Client: The target is a TetR family transcriptional regulator from the Rhizobium/Agrobacterium group.

Target sequence: MGKEGVPAGRPAGERMARRPRRKAEETREDILSMAELLFRQRGFVAVSIADIASSLGMSPANVFKHFHSKVALVDAIAERHLGNATERFGSFDRNLPPKEQLLRFVLRLLDSHLNDIQENPYIFEMVLTTVQAKLEAGNRYRQRIEQQLEEIIREGVSTDHYKCSDPRRAAHTVADVLASVLHPVLIARDDKDTLVHRAEEIVCFVDTALQNSAC

Starting minibinder: SEDEQEEKNRRIEEEFERQQMILLKLMRKVRKIINKLHKKIKKAKKDGDKKKAKKLRKILEKKKELYEKLLDAFAEVFQALDDFEKKAYSQ

Co-folded model of the target and the binder:
């Protein structure tokens, strides 16, 4: 029953591992799905690799072959949560002035990050841990934010609204400045009205700086 | 033996997880205090009581510092668990 074809055009004798690769991907997904279910029910601290293995009817050693630590598993789940860039970034309207595009992007992200905090305490704890422990999911998420900022800045340059010579570097700097209104650790400790006002002020400063060749 | 090493590894992992749980419970308590302080500060400002708002804000900043220290400690334990598991299970 488990017969599987070799793709056409593959050189004979170079390699083979076709069945193991496909099975490994399916097993990895099963582990991720079970871990996420258990983490949502009990929190990631309270769930061991052994608990996940038991729930799937496999050995802890087998789980560790796919995820070499509980931290690696948390990172993978955080990536799924943070990887839906379209949902987090919202609609992008290039007909708006660059300042308005920046503000809408920042406020959408702020609302998204605050909703994470309010809707599921275990998701909040996972996101904070991802950021504070510098897990790869957080790094990739930051890079996606920078890419969107860069696009807005480049559009402003193309229409002569901004005089920025290095939009990529500017986007990196803008993301750093926006940390006070987007960074989970900082926003968890602040009031939403204060954060919105701060975002408006920061975007105003950033827009002015980009217009005057500050980068 | 493999069974003995596996049991030893689990006891070490359980100790890391116990430390994380203690820190997590403290973080949850401090966060609740922070949220209550924000509400009290907002009310004091509405009532025009600037002295009370200023006093509460000083307390709020101390609690924010405590929260950050707890999070740093939690992240250090998290990283230590990661290092242990990668070493213990990487072959």
């Amino acid at each position: 029953m488990g017969k599987e074809g070799v793709p056409a055009g593959r050189p004979a004798g170079e390699r083979m591992a076709r069945r193991p690769r496909r099975k490994a991907e399916e097993t990895r997904e099963d582990i991720l799905s079970m871990a996420e279910l258990l983490f949502r029910q009990r929190g990631f601290v309270a769930v061991s690799i052994a608990d996940i293995a038991s729930s799937l009817g496999m050995s802890p050693a087998n789980v560790f072959k796919h995820f070499h630590s509980k931290v690696a598993l948390v990172d993978a789940i955080a990536e799924r949560h943070l990887g839906n860039a379209t949902e987090r970034f919202g609609s992008f309207d290039r007909n708006l002035p660059p300042k308005e595009q920046l503000l809408r992007f920042v406020l959408r992200l702020l609302d998204s990050h605050l909703n994470d905090i309010q809707e599921n305490p275990y998701i909040f704890e996972m996101v904070l841990t991802t950021v504070q422990a510098k897990l790869e999911a957080g790094n990739r998420y930051r890079q996606r934010i920078e890419q969107q900022l860069e696009e807005i800045i480049r559009e402003g340059v193309s229409t002569d609204h901004y005089k920025c010579s290095d939009p990529r570097r500017a986007a990196h700097t803008v993301a750093d400045v926006l940390a006070s209104v987007l960074h989970p650790v900082l926003i968890a400790r602040d009031d939403k009205d204060t954060l919105v006002h701060r975002a408006e002020e920061i975007v105003c400063f950033v827009d002015t700086a980009l217009q005057n060749s500050a980068c | 033996s493999e069974d003995e090493q596996e049991e030893k590894n689990r006891r070490i992992e359980e100790e890391f997880e116990r430390q994380q749980m203690i820190l997590l419970k403290l973080m949850r308590k401090v966060r609740k205090i922070i949220n209550k302080l924000h509400k009290k500060i907002k009310k004091a400002k509405k009532d025009g009581d600037k002295k009370k708002a200023k006093k509460l804000r000083k307390i709020l900043e101390k609690k924010k510092e405590l929260y950050e220290k707890l999070l740093d400690a939690f992240a250090e334990v998290f990283q230590a668990l990661d290092d242990f598991e990668k070493k213990a299970y990487s072959q």

Consultant: Every structure and outcome here is a computational prediction, with no assay behind it.

Client: The first step is Phe74Lys. The binder's Phe74 rests against the target's Phe44, Val45 and Thr129. What happens?

Consultant: Predicted binding is reduced, so the starting design remains the baseline. The lysine only grazes target Val45, Glu125 and Thr129, and binder Leu24, Tyr67 and Ala75 each lose some packing. A charge probably sits poorly on this largely nonpolar patch.

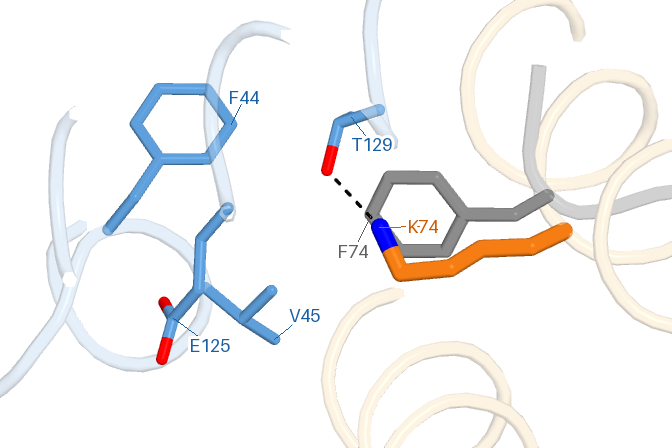
Phe74Lys near target Phe44, Val45, Glu125 and Thr129, with the old side chain gray, the new one orange and target residues blue. Here and below, any dashes link polar atoms that lie close in one sampled model; the text goes by what most predictions agree on, which may be fewer bonds.

Client: What about Gln20Val + Asp72Glu + Phe78Glu? Gln20 touches target Val45, Asp72 hydrogen-bonds to target Gln132, and Phe78 nestles among target Phe44, Val71, Val74, Thr129, Ala133 and Leu135.

Consultant: The calculation strongly disfavors it, and the baseline stays. No reliable binding arrangement emerges. Burying a carboxylate in the hydrophobic pocket around Phe78 is a plausible cause, but the mutations can't be separated.

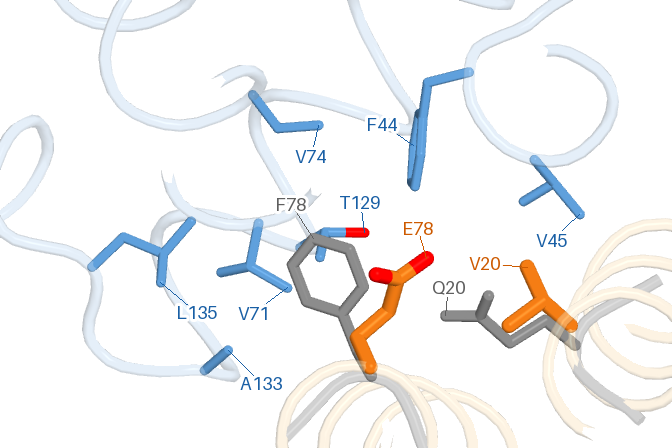
Phe78Glu and Gln20Val laid onto the baseline's pose, with target Phe44, Val45, Val71, Val74, Thr129, Ala133 and Leu135.

Client: And Glu13Asp + Phe74Met + Glu85Lys? Glu13 brushes target Phe64, and Phe74 has the contacts we discussed. Glu85 lies against target Phe64 and Ser69 and hydrogen-bonds to the backbone of target Lys70.

Consultant: This is a much poorer predicted binder and is dropped. The model can't place it on the target with confidence. Lysine couldn't accept a backbone hydrogen bond as glutamate can, and would bring positive charge near target Lys70, though the other mutations may contribute.

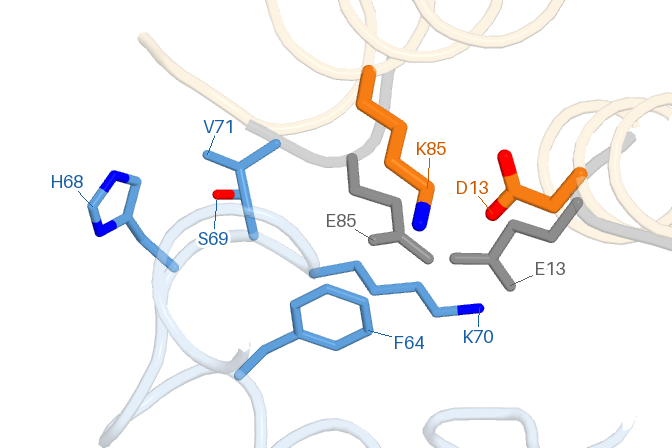
Glu85Lys and Glu13Asp with target Phe64, His68, Ser69, Lys70 and Val71.

Client: How does Gln79Leu fare? Gln79 makes only glancing contact with target Ala133.

Consultant: Predicted affinity is much higher, and this becomes the baseline. Leucine settles against Ala133. An alanine methyl group offers a polar amide nothing to bond with, so a nonpolar partner likely suits it better, extending the hydrophobic contact beside binder Phe78.

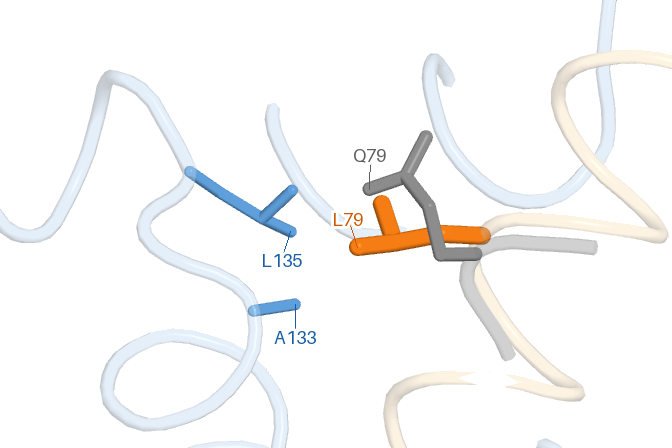
Gln79Leu with target Ala133 and Leu135.

Client: With Leu79 in place, what does Phe78Leu do? Phe78 still occupies the pocket lined by target Phe44, Val71 and their neighbors.

Consultant: Predicted binding is essentially unchanged, so the baseline keeps phenylalanine. Leucine holds on to target Phe44 and Val71 but not the rest of the pocket. Binder Lys86 gains contact with target His68, while binder His38 loses packing against target Arg189. Apparently a smaller hydrophobic side chain can serve here.

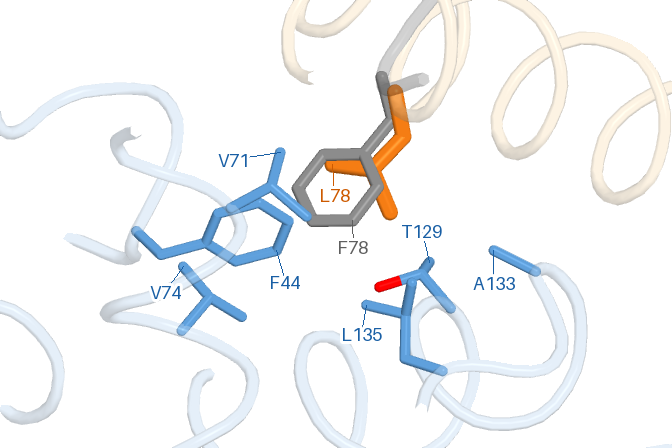
Phe78Leu with target Phe44, Val71, Val74, Thr129, Ala133 and Leu135.

Client: Take Leu24Phe. Leu24 sits against target Val45 and Glu125.

Consultant: That design is expected to be a far weaker binder, and Leu24 stays. The ring contacts target Tyr122 and Glu125, leaving Val45. Binder Arg31 replaces Arg28 as the salt-bridge partner of Glu125, and the bridge from binder Glu17 to target Lys70 disappears. The ring may be too bulky for leucine's place, disturbing the first helix's fit.

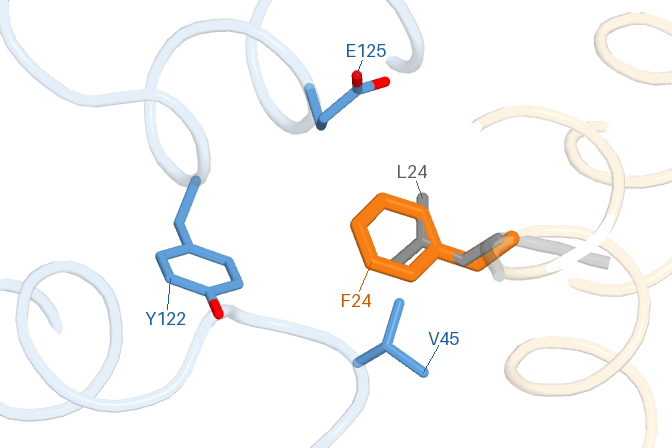
Leu24Phe with target Val45, Tyr122 and Glu125.

Client: What of Phe74Tyr, where the existing ring meets target Phe44, Val45 and Thr129?

Consultant: Predicted affinity is lower, so it isn't kept. Tyrosine touches the same residues, but contacts shift elsewhere: binder Arg31 and Tyr67 reach target Ala188, while Tyr67 leaves target Leu128 and binder Ala75 leaves target Ala133. As with lysine, a polar group seems unwelcome here.

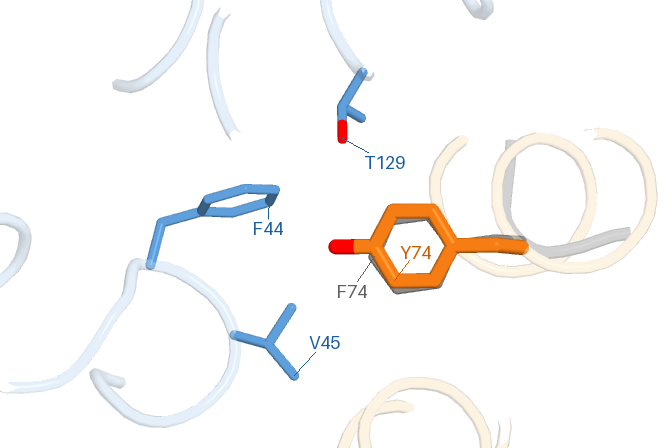
Phe74Tyr with target Phe44, Val45 and Thr129.

Client: Next is Glu13Leu + Lys64Arg + Tyr67Ala. Glu13 skims target Phe64, binder Lys64 leans on target Arg189, and Tyr67 on target Leu128.

Consultant: The calculation disfavors the combination, leaving the baseline as it is. Arg64 adds a hydrogen bond to the backbone of target Arg189 and a salt bridge with target Asp190, but neither Leu13 nor Ala67 has a lasting contact. Binder Glu17, Met21 and Ile34 also lose interactions. Removing the tyrosine ring may cost more than arginine supplies, though neither change is isolated.

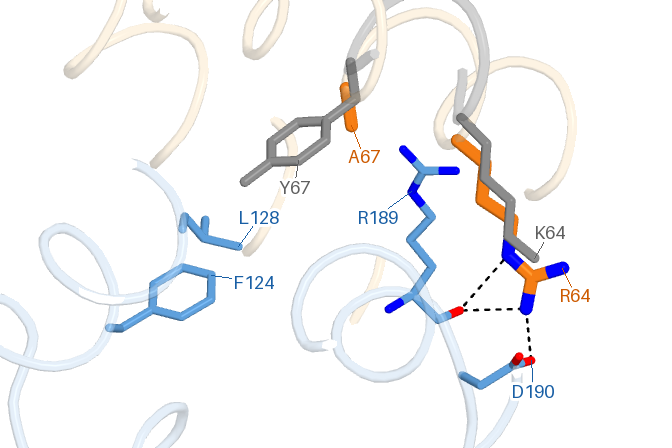
Lys64Arg and Tyr67Ala with target Phe124, Leu128, Arg189 and Asp190.

Client: How about Asp82Thr? Asp82 hydrogen-bonds to target Ser69 and touches target Val71.

Consultant: Predicted binding is sharply reduced, and the mutation is discarded. Threonine keeps the Val71 contact without the hydrogen bond. Binder Lys86 now touches Ser69, but binder Glu17, Met21 and Ala75 lose their links to target Lys70, Ala46 and Ala133, respectively. Threonine branches close to the backbone, which may fit awkwardly here and shift the binder.

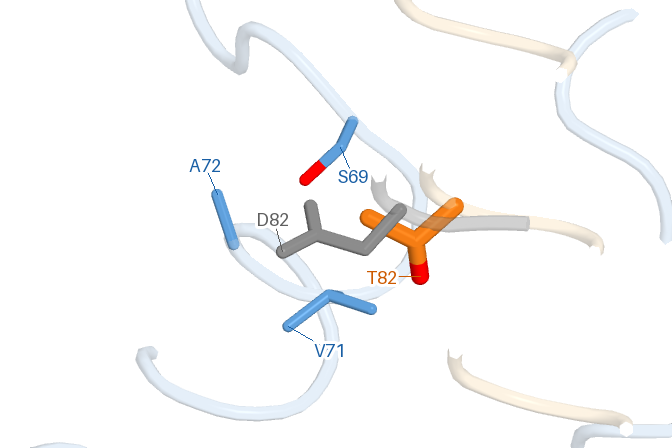
Asp82Thr with target Ser69, Val71 and Ala72.

Client: Consider Met21Leu + Tyr67Lys + Tyr89Asn. Met21 covers target Val45 and Ala46, Tyr67 meets target Leu128, and Tyr89 meets target Phe64.

Consultant: It is a much poorer predicted binder, so the baseline holds. Leu21 retains only Val45, while Asn89 still touches Phe64. Lys67 hydrogen-bonds to the backbone of target Val185 but lies close to target Arg189. Repulsion between those positive charges and reduced nonpolar packing could both contribute.

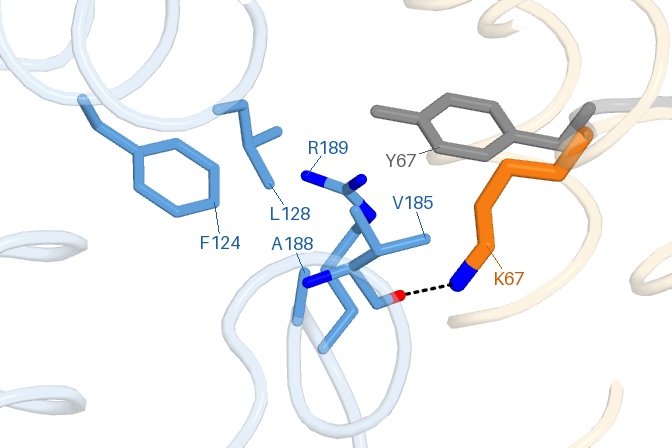
Tyr67Lys with target Phe124, Leu128, Val185, Ala188 and Arg189.

Client: And Asp82Gly, replacing the same aspartate that bonds to target Ser69 and touches target Val71?

Consultant: The calculation favors it, and Gly82 joins Leu79 in the baseline. Glycine hardly contacts either residue, binder Glu17 loses its salt bridge, and binder Phe78 leaves target Ala133, so the contacts don't explain the gain. Since glycine and threonine both give up the Ser69 bond, that loss alone can't account for threonine's result. Space may be tight here, or burying aspartate may be costly.

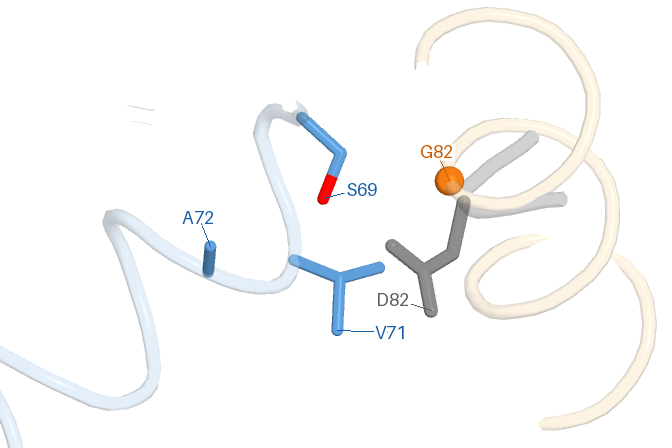
Asp82Gly with target Ser69, Val71 and Ala72.

Client: What happens with Leu81Glu? Leu81 is only just in contact with target Lys70.

Consultant: Predicted affinity is about the same, and Leu81 is retained. Despite its opposite charge, glutamate also only brushes Lys70. Binder Glu17 regains its bridge to that lysine, and binder Arg31 picks up target Ile117 and Ala188, with no net benefit. A nearby opposite charge doesn't guarantee a salt bridge.

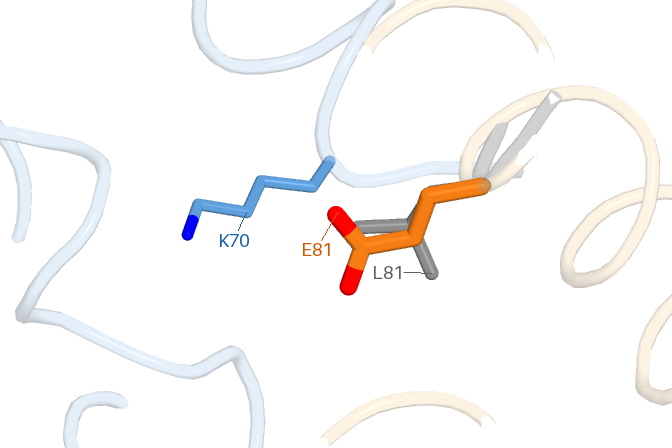
Leu81Glu with target Lys70.

Client: And Asp72Ser, where the aspartate hydrogen-bonds to target Gln132?

Consultant: Predicted binding is practically unchanged, as is the baseline. Serine scarcely reaches Gln132. The hydrogen bond seems to contribute little, perhaps because water can satisfy these groups equally well.

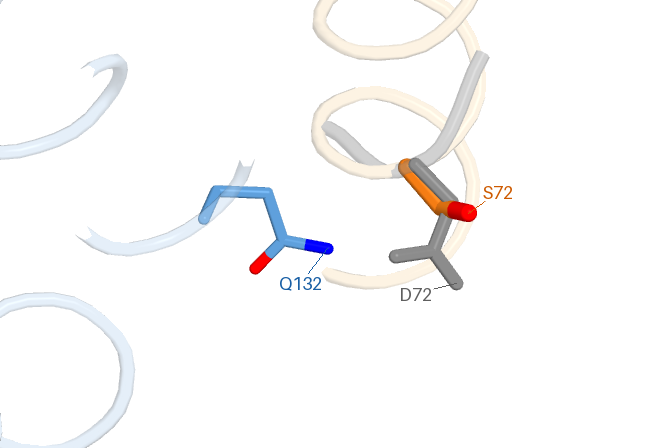
Asp72Ser with target Gln132.

Client: What about Arg31Leu + Lys40Gln + Phe74Val? Arg31 lies against target Phe124, Lys40 has no consistent target contact, and Phe74 rests on target Phe44, Val45 and Thr129.

Consultant: This is expected to be a stronger binder, and all three mutations enter the baseline. Leu31 packs against target Ala188 and Arg189, Gln40 stays clear of the target, and the binder's Val74 only grazes target Thr129. Binder Asn35 and His38 gain hydrogen bonds to target Lys192 and the backbone of target Asp191, and Glu17 bridges to Lys70 again, though binder Lys64 loses its bridge to target Asp190.

Removing a positive charge near Arg189 may help this end of the first helix settle, but no single mutation can be credited. Position 74 evidently needs no ring in this setting, so the earlier lysine and tyrosine results may reflect polarity or size.

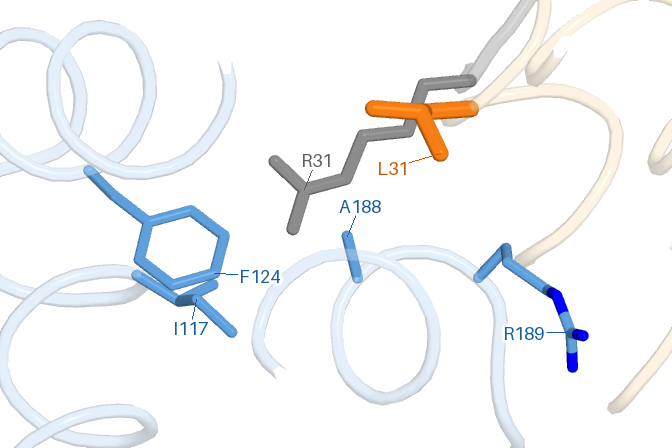
Arg31Leu with target Ile117, Phe124, Ala188 and Arg189.

Client: How does Glu13His + Phe78Met + Leu79His fare? Glu13 brushes target Phe64, Phe78 now contacts target Phe44, Lys70, Val71, Val74 and Thr129, and Leu79 covers target Ala133.

Consultant: Predicted affinity is far lower, and the baseline stands. Met78 keeps only Thr129, neither histidine holds a stable contact, and the newly gained hydrogen bonds from binder Asn35 and His38 vanish. Since leucine was tolerated at 78 and favored at 79, loosening both hydrophobic contacts together is a likely explanation, though each mutation's share is unknown.

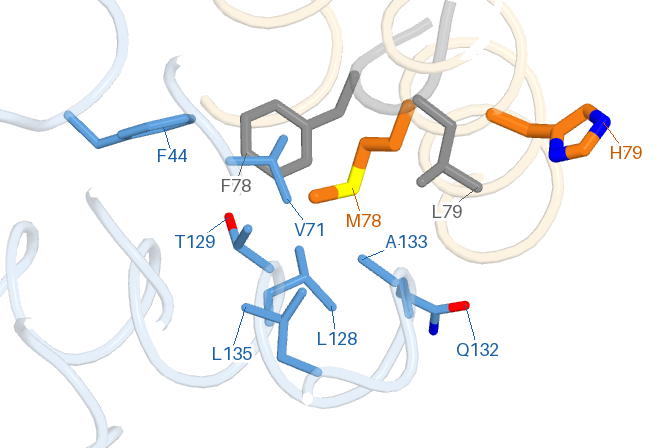
Phe78Met and Leu79His with target Phe44, Val71, Leu128, Thr129, Gln132, Ala133 and Leu135.

Client: Which design is best overall?

Consultant: The one carrying Arg31Leu + Lys40Gln + Phe74Val + Gln79Leu + Asp82Gly. It is a far better predicted binder than the start, with a confidently modelled interface.

Final sequence: SEDEQEEKNRRIEEEFERQQMILLKLMRKVLKIINKLHKQIKKAKKDGDKKKAKKLRKILEKKKELYEKLLDAVAEVFLALGDFEKKAYSQ

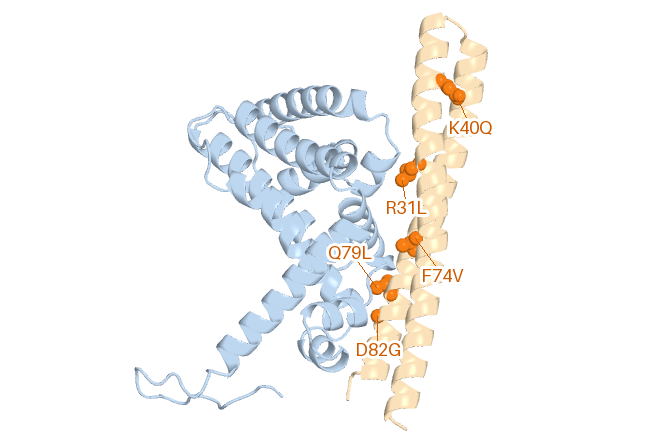
The final complex, with the target pale blue, the binder pale orange and side chains that differ from the start as orange spheres.

Client: So what does this target want from a binder?

Consultant: The predictions favor a hydrophobic center on the binder's second helix: phenylalanine or leucine at 78 against target Phe44 and Val71, and leucine at 79 over target Ala133. Binder Tyr67 and Leu71 extend this surface toward target Val185, and glycine is preferred at 82. On the first helix, Met21 and Leu24 cover target Val45. Leu31, beside target Ala188 and Arg189, and valine at 74 are supported only as part of a combination.

Charged binder residues surround this center, with Glu17 and Glu85 meeting target Lys70, Arg28 meeting Glu125, Glu68 meeting Arg189, and Lys42 meeting Asp191 and Asp193, although their individual worth is untested. Positions 72 and 81 tolerate the changes tried.

The predictions argue against lysine or tyrosine at 74, phenylalanine at 24 and threonine at 82. Less certainly, because the evidence comes from combined mutations, they also disfavor glutamate or methionine at 78, histidine at 79, lysine at 85 and loss of the ring at 67.